Substitutions in an antibody Fv against a DeoR-like helix-turn-helix protein

The target is a DeoR-like helix-turn-helix domain-containing protein from Eubacteriales.

Target sequence: MQEEKAIPLNKEVAKETSNQKKLSDREQAIYNLICENKHLTVEQVMAEFDISRATVFKDYAKIKKITGAVYDKNESVWKI

Starting Fv, numbered sequentially along each chain: VH: QVQLQQSGAELMKPGASVKISCKSTGYDEDDNFMEWIKQRPGHGLEWIGEIDPEFDFENYNEKFKGKATFTADTSSNTAYMQLSSLTFEDSAVYYCARDDADDDITRLDYWGQGTSVTVSS VL: DIVMTQSPSSLSASLGGRVTITCKASQDVKKEVGWYQHRPGKGPRLLIHYTSYLEPGIPSRFSGGGSGRDYSFNISNLEPEDIATYYCLQQWNIATFGGGTKLEIK

Co-folded model of the target and the binder:
Amino acid sequence: MQEEKAIPLNKEVAKETSNQKKLSDREQAIYNLICENKHLTVEQVMAEFDISRATVFKDYAKIKKITGAVYDKNESVWKI
Amino acid sequence: QVQLQQSGAELMKPGASVKISCKSTGYDEDDNFMEWIKQRPGHGLEWIGEIDPEFDFENYNEKFKGKATFTADTSSNTAYMQLSSLTFEDSAVYYCARDDADDDITRLDYWGQGTSVTVSS
Amino acid sequence: DIVMTQSPSSLSASLGGRVTITCKASQDVKKEVGWYQHRPGKGPRLLIHYTSYLEPGIPSRFSGGGSGRDYSFNISNLEPEDIATYYCLQQWNIATFGGGTKLEIK
């Protein structure tokens, strides 16, 4: 798996887990989809979970805060 | 409480550019979008677009693509909208507004006081 | 873009009366509709979110309802302070306002 060669986000999160909030089930599912497809679109998330566009971005903010994942709009790609 | 403070009125000439600021004050842990709305005298409200400063994401109403450009400075909690190539049709009151970030329900809870832009020769 | 067709564009009613304003969406907006009041000389104000939930401090004489594509907004016991233009707004997707309803009280 390509993710294991980088400093895994899970290892960094696990290092701090005793003091951190965790993602909801939906937020975790979105994060997993991001990891599977770094070009995941907002519209795909809306369709998958039947949630509004604004709710997708609220979930993204939480995912960014907890995992450090960020979307690079210039390359249209998530960076984990 | 969250308050949105906009920059002051602008008197501009056709062809110029103007940059409107919107500063958030008060506590807001789950801050997401800043929305921008136009209100021309005698016309209704028009949604211009939105920016998520923390995610660096922008969406524009097709009518305003090329006219409006959003930026933000997250360290100062200030969002900006620049209007380019001003025409008389850009004379309006412009509002920033923000939704409540704490649930799955979208709404524009907080509104700035409005910024009047007047374009005249 | 999702079009919100708001009706009527203007209306006149008596103090103490009742009015109904409607918005029809061009597609299902999943109840993600808010109703906003814009009084002359003031900024817009949120009255109702998610179709029917009153904002804190908003009197119960304001109400909303609907689902799917069809939404309504009601004001009962009209007061002079209700003179304003009212807008629906959908936020299921990229946000769009209805055309507005200018309310006058005679």
């Amino acid at each position: 798996m390509q993710e294991e060669k980088a400093i895994p986000l899970n290892k960094e999160v696990a290092k701090e887990t005793s003091n951190q909030k965790k993602l909801s089930d939906r937020e975790q599912a979105i994060y997993n989809l991001i990891c599977e497809n770094k070009h995941l679109t907002v519209e795909q998330v809306m369709a998958e979970f039947d949630i509004s566009r604004a709710t997708v971005f609220k979930d993204y903010a939480k995912i960014k805060k907890i995992t450090g994942a960020v979307y690079d709009k210039n390359e249209s790609v998530w960076k984990i | 409480q969250v308050q949105l403070q906009q920059s002051g009125a602008e008197l501009m000439k056709p062809g110029a550019s103007v940059k409107i600021s919107c500063k958030s004050t008060g506590y807001d842990e789950d801050d997401n979008f800043m929305e921008w709305i136009k209100q021309r005298p005698g016309h209704g409200l028009e949604w211009i677009g939105e920016i998520d400063p923390e995610f660096d994401f922008e969406n524009y109403n097709e009518k305003f693509k090329g006219k409006a450009t959003f930026t933000a400075d997250t360290s100062s909690n200030t969002a900006y909208m620049q209007l380019s190539s001003l025409t008389f049709e850009d004379s309006a009151v412009y509002y920033c507004a923000r939704d409540d970030a704490d649930d799955d329900i979208t709404r524009l809870d907080y509104w700035g006081q409005g910024t009047s832009v007047t374009v005249s020769s | 873009d999702i079009v919100m067709t708001q009706s009527p564009s203007s209306l006149s009613a008596s103090l103490g009366g009742r009015v109904t304003i409607t918005c029809k969406a061009s597609q299902d907006v999943k109840k993600e509709v808010g109703w906003y009041q814009h009084r002359p000389g003031k900024g817009p104000r949120l009255l109702i979110h998610y179709t029917s939930y009153l904002e804190p401090g908003i009197p119960s004489r304001f109400s909303g309802g609907g689902s799917g594509r069809d939404y309504s907004f009601n004001i009962s016991n009209l007061e002079p302070e209700d003179i304003a233009t009212y807008y629906c707004l959908q936020q299921w997707n990229i946000a769009t306002f209805g055309g507005g309803t200018k309310l006058e009280i005679k």

All structures and effects described here come from computed models and an assessment of their interfaces, not from measurement.

1. The starting Fv is the first template. VH F57Y adds a hydroxyl to a CDR-H2 ring that rests against target F57. The predicted effect is strongly negative. The tyrosine still meets target F57, but the pose moves: VH T106 and VL N93 gain hydrogen bonds to target S52 and R53, respectively, while VH D104 comes close to target D59. Repulsion between these two acids, or the cost of accommodating the hydroxyl, may outweigh the new bonds.

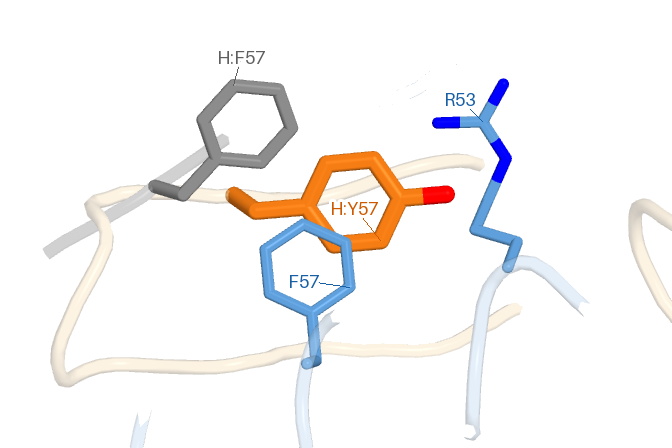
VH F57Y beside target R53 and F57, with the old side chain gray, the new one orange and target residues blue. Dashes in these pictures mark polar contacts in a single prediction; the text goes by what most predictions agree on, which may be fewer bonds.

2. VL K30Y puts an aromatic ring in place of a CDR-L1 lysine that forms a salt bridge with target D50. The calculation heavily disfavors this variant. It yields no reliable pose, so new contacts cannot be assigned. Tyrosine cannot supply the positive charge, which suggests that the pairing with target D50 helps locate the Fv.

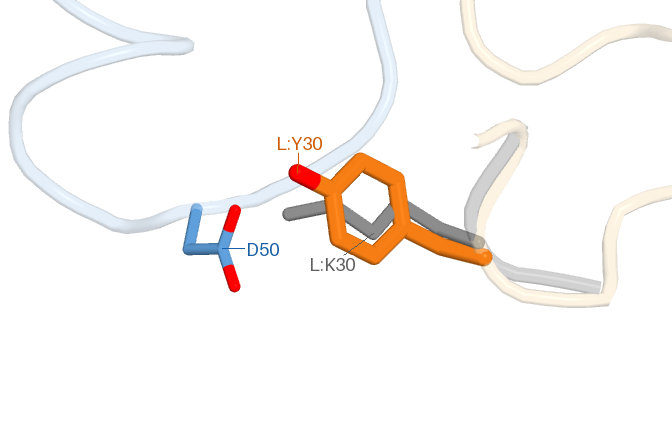
VL K30Y near target D50, with the variant overlaid on the template's pose.

3. In CDR-H3, VH D104T replaces an aspartate that pairs with target R26, lies against target T55 and makes a backbone hydrogen bond to it. The predicted effect is negative. Threonine retains only the backbone bond. The likely cost is the salt bridge, which a neutral side chain cannot make, along with the lost packing.

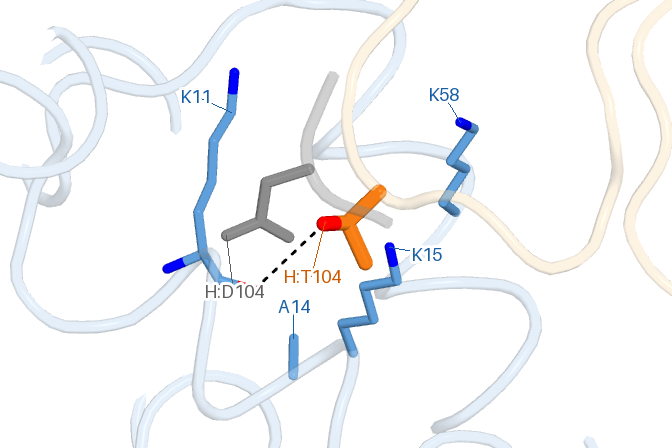
VH D104T with target K11, A14, K15 and K58, the old binder overlaid on the new pose.

4. VH D103N turns the neighboring aspartate, which only grazes target K58, into its neutral amide. This substitution is disfavored by the calculation. The pose changes and the asparagine gains a backbone hydrogen bond to target K58, so the contacts alone do not explain the result.

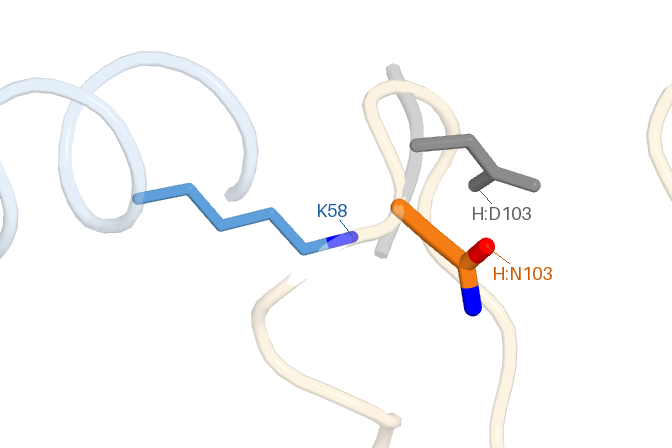
VH D103N beside target K58.

5. VL I94E introduces an acid in CDR-L3, where isoleucine lies against target R53. Its predicted effect is negative. The glutamate forms no salt bridge with that arginine. In a shifted pose, it instead contacts and hydrogen-bonds to target S52 and makes a backbone hydrogen bond to target T55. These polar contacts apparently fail to replace the nonpolar packing against target R53.

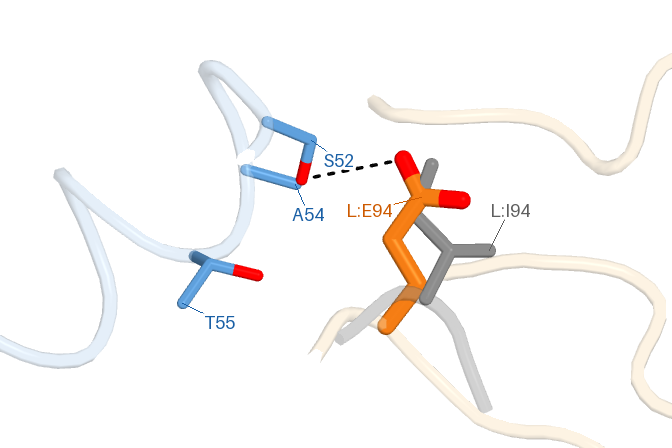
VL I94E with target S52, A54 and T55, the old binder overlaid on the new pose.

6. VL I94V trims one carbon from the same isoleucine against target R53, keeping it branched and nonpolar. The calculation disfavors the change. Valine hardly reaches the arginine, and the Fv repositions, gaining a salt bridge from VH E54 to target K64 and a backbone hydrogen bond from VH D56 to target K73. VL position 94 seems to need reach as well as hydrophobicity.

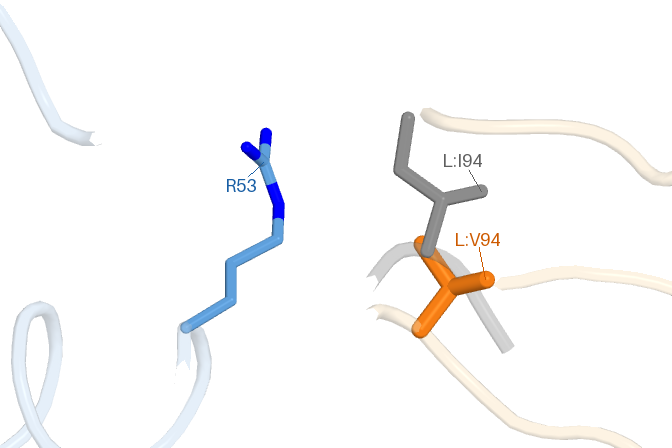
VL I94V beside target R53.

7. VH T106I exchanges a CDR-H3 threonine resting on target A54 for a larger, wholly nonpolar side chain. The predicted effect is positive, and this variant becomes the template. With an adjusted pose, isoleucine touches both target A54 and K58, which lie a helical turn apart. The alanine's methyl group and the lysine's hydrocarbon stem plausibly suit it better than they suit a hydroxyl.

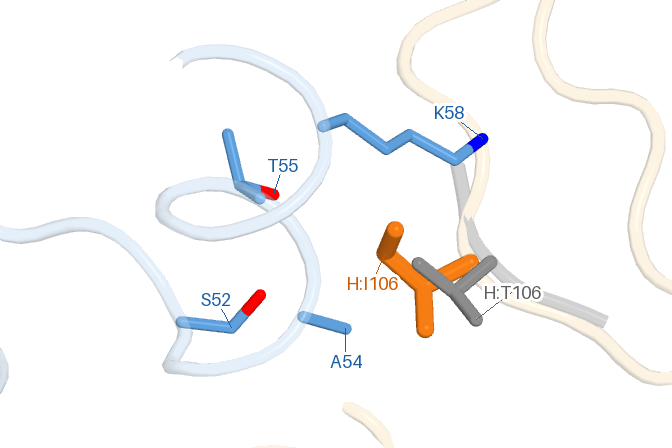
VH T106I with target S52, A54, T55 and K58, the old binder overlaid on the new pose.

8. VL W92R replaces a CDR-L3 tryptophan that spans target M46, D50, I51 and S52 and shares a backbone-to-backbone hydrogen bond with target R53. The variant is strongly disfavored by the calculation. Arginine makes only a hydrogen bond to the backbone of target D50. As the pose moves, VL I94 leaves target R53, while VH F55 meets target F57 and Y60 and VH D56 meets target K73. A flexible, charged chain probably cannot cover this patch as the broad indole does.

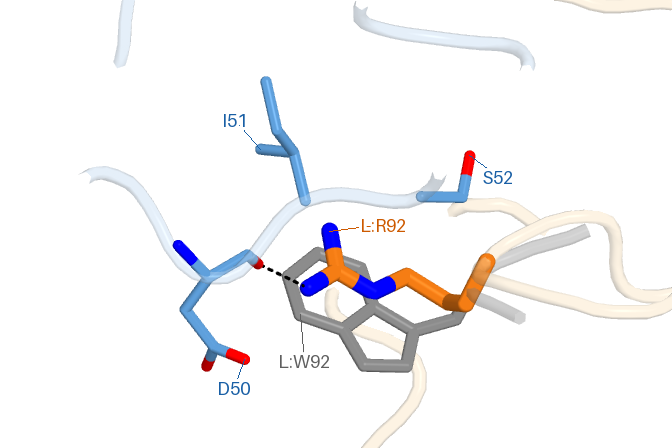
VL W92R with target D50, I51 and S52, the old binder overlaid on the new pose.

9. VL W92H puts a smaller, more polar aromatic ring where tryptophan covers target M46 and the D50 to S52 loop. Here the predicted effect is sharply negative. The model cannot place the variant with confidence, leaving its contacts unknown. Together with the arginine result, this suggests that the patch needs a large hydrophobic face, and that aromaticity alone is insufficient.

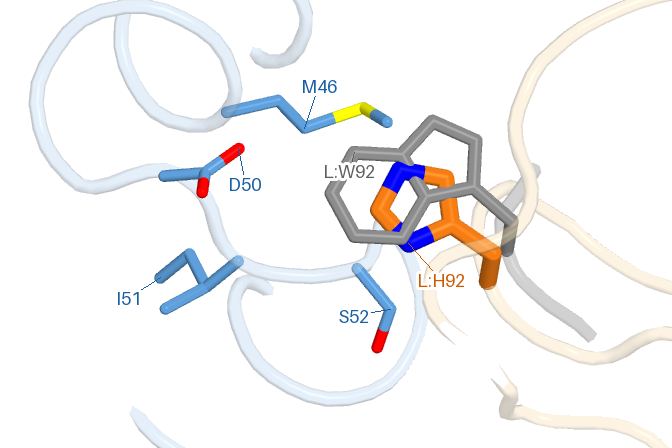
VL W92H with target M46, D50, I51 and S52, the variant overlaid on the template's pose.

10. VH N59R lengthens and charges a CDR-H2 residue that, in the current template, sits against target F57. The calculation disfavors it. The new arginine lies against target R53, bringing two positive charges together, and the altered pose puts VL N93 on target M46. Charge repulsion is a likely reason for the penalty.

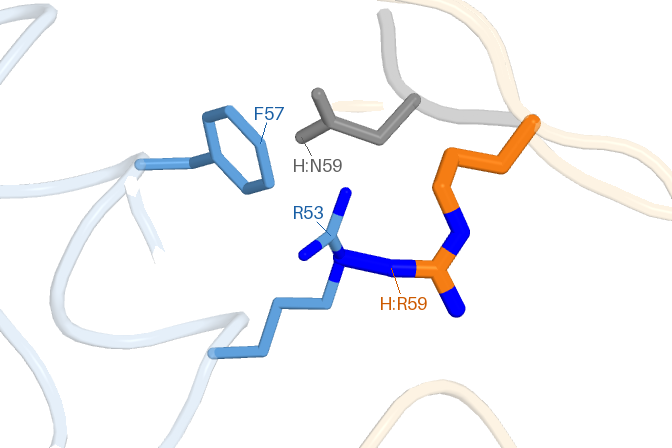
VH N59R beside target R53 and F57.

11. VH D28H changes a CDR-H1 aspartate that has no consistent contact with the target. The predicted effect is large and negative. Histidine has no consistent contact either, but the pose shifts, bringing VH F55 onto target A61 and VL N93 onto target M46. These contacts do not account for the loss; an indirect effect on loop shape or overall charge is possible.

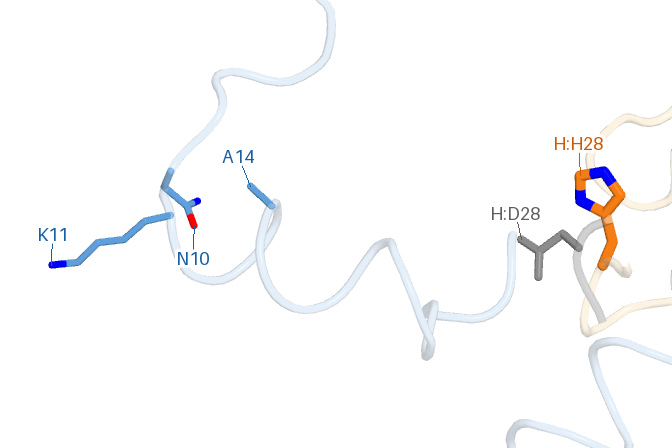
VH D28H with target N10, K11 and A14.

12. VL N93M places a longer, nonpolar side chain in CDR-L3, where asparagine just brushes target M46 and R53. The predicted effect is essentially neutral, and the template keeps its asparagine. Methionine does settle against target M46, but this extra contact appears to add little.

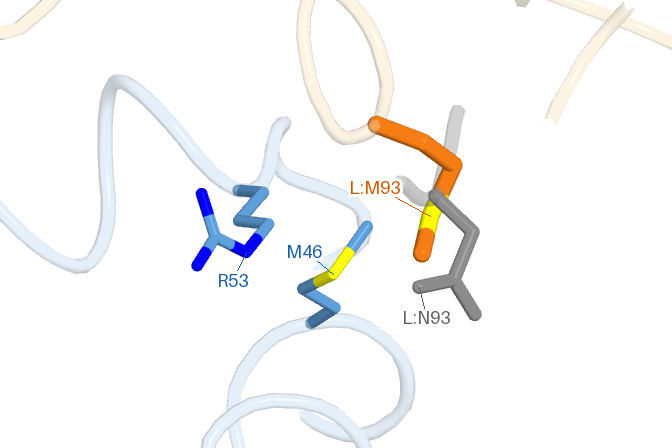
VL N93M beside target M46 and R53.

13. VH F55L swaps a CDR-H2 ring, now lying against target K64 and K65, for a smaller aliphatic group. The substitution is favored by the calculation and joins VH T106I in the template. Leucine contacts target A61 and K65 and makes a backbone hydrogen bond to target K64. Elsewhere, VH E58 gains a salt bridge with target K73, while VH I106 loses its contact with target K58. Leucine may fit this helix surface more easily than a rigid ring, letting the loop form its new polar bonds.

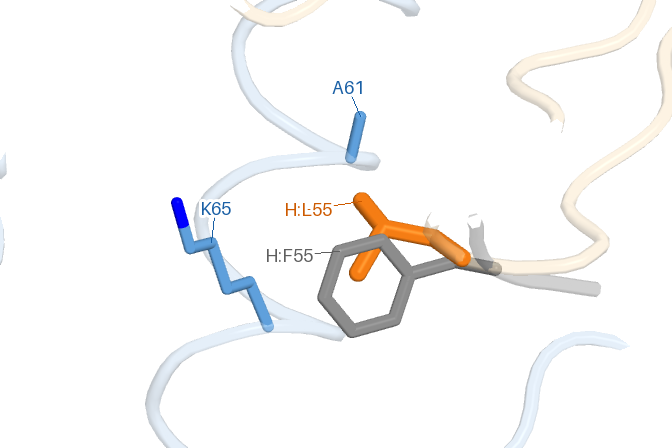
VH F55L with target A61 and K65, the old binder overlaid on the new pose.

14. VL I94P replaces the isoleucine on target R53 with a residue that constrains the backbone. The calculation strongly disfavors this variant. Proline makes only glancing contact with the arginine, although VL N93 now leans on it. Packing is also lost between VH F57 and target A61, and between VH E58 and target K73. As with glutamate and valine, poorer coverage of target R53 from this position is a likely cost, perhaps compounded by strain in the loop.

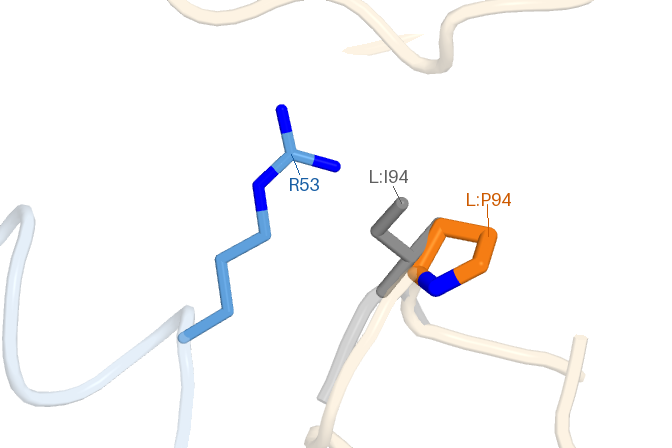
VL I94P beside target R53, the old binder overlaid on the new pose.

15. VH D103N is repeated on the current template, where the aspartate already makes a backbone hydrogen bond to target K58. The calculation shows no clear preference, so the aspartate stays. Asparagine preserves that bond and adds contact with target E16. The contrast with variant 4 suggests that the effect of this substitution depends on the surrounding sequence and pose.

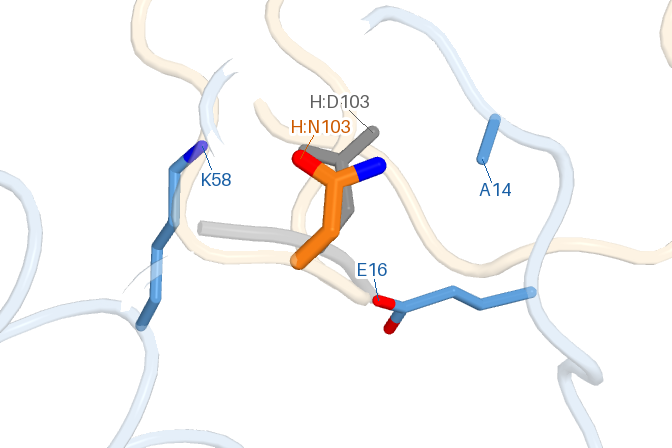
VH D103N with target A14, E16 and K58.

The best design carries VH T106I and VH F55L. The calculation strongly favors it over the starting Fv, and its interface is predicted with confidence.

Final sequence: VH: QVQLQQSGAELMKPGASVKISCKSTGYDEDDNFMEWIKQRPGHGLEWIGEIDPELDFENYNEKFKGKATFTADTSSNTAYMQLSSLTFEDSAVYYCARDDADDDIIRLDYWGQGTSVTVSS VL: DIVMTQSPSSLSASLGGRVTITCKASQDVKKEVGWYQHRPGKGPRLLIHYTSYLEPGIPSRFSGGGSGRDYSFNISNLEPEDIATYYCLQQWNIATFGGGTKLEIK

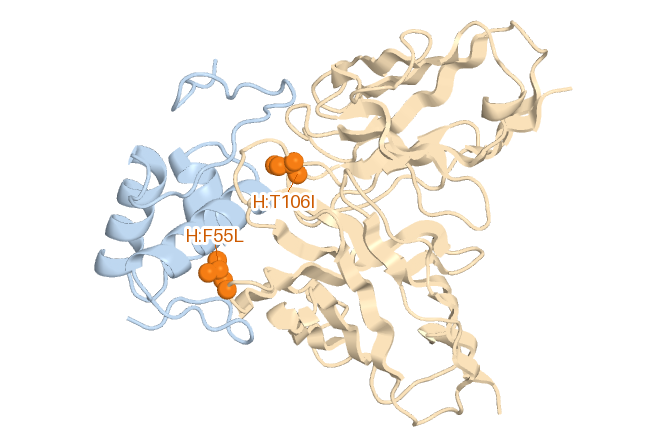
The whole final complex, with the target pale blue, the binder pale orange and the side chains changed by VH F55L and VH T106I as orange spheres.

Along the target helix that carries A54, A61 and K65, the predictions favor medium-sized aliphatic side chains: isoleucine at VH 106 over target A54, and leucine at VH 55 against target A61 and K65. They prefer phenylalanine to tyrosine at VH 57, whose ring in the final model contacts target F57, Y60, A61, K64 and Y71. From CDR-L3, they favor the broad ring of VL W92 over target M46, I51 and S52, and the full reach of VL I94 against target R53.

Around this packing, the predictions favor keeping complementary charges, with VL K30 at target D50 and VH D104 at target R26. The final model also pairs VH E58 with target K73, VH D99 with target K58 and VL E32 with target K11, although no variant tests those binder positions directly.

The computed results argue against removing either tested salt bridge, putting smaller or charged residues at VL 92 or VL 94, and bringing an arginine at VH 59 up to target R53. They also favor aspartate over histidine at VH 28, despite its lack of a steady partner. An added contact is no assurance of better predicted binding, particularly when it comes at the expense of existing packing.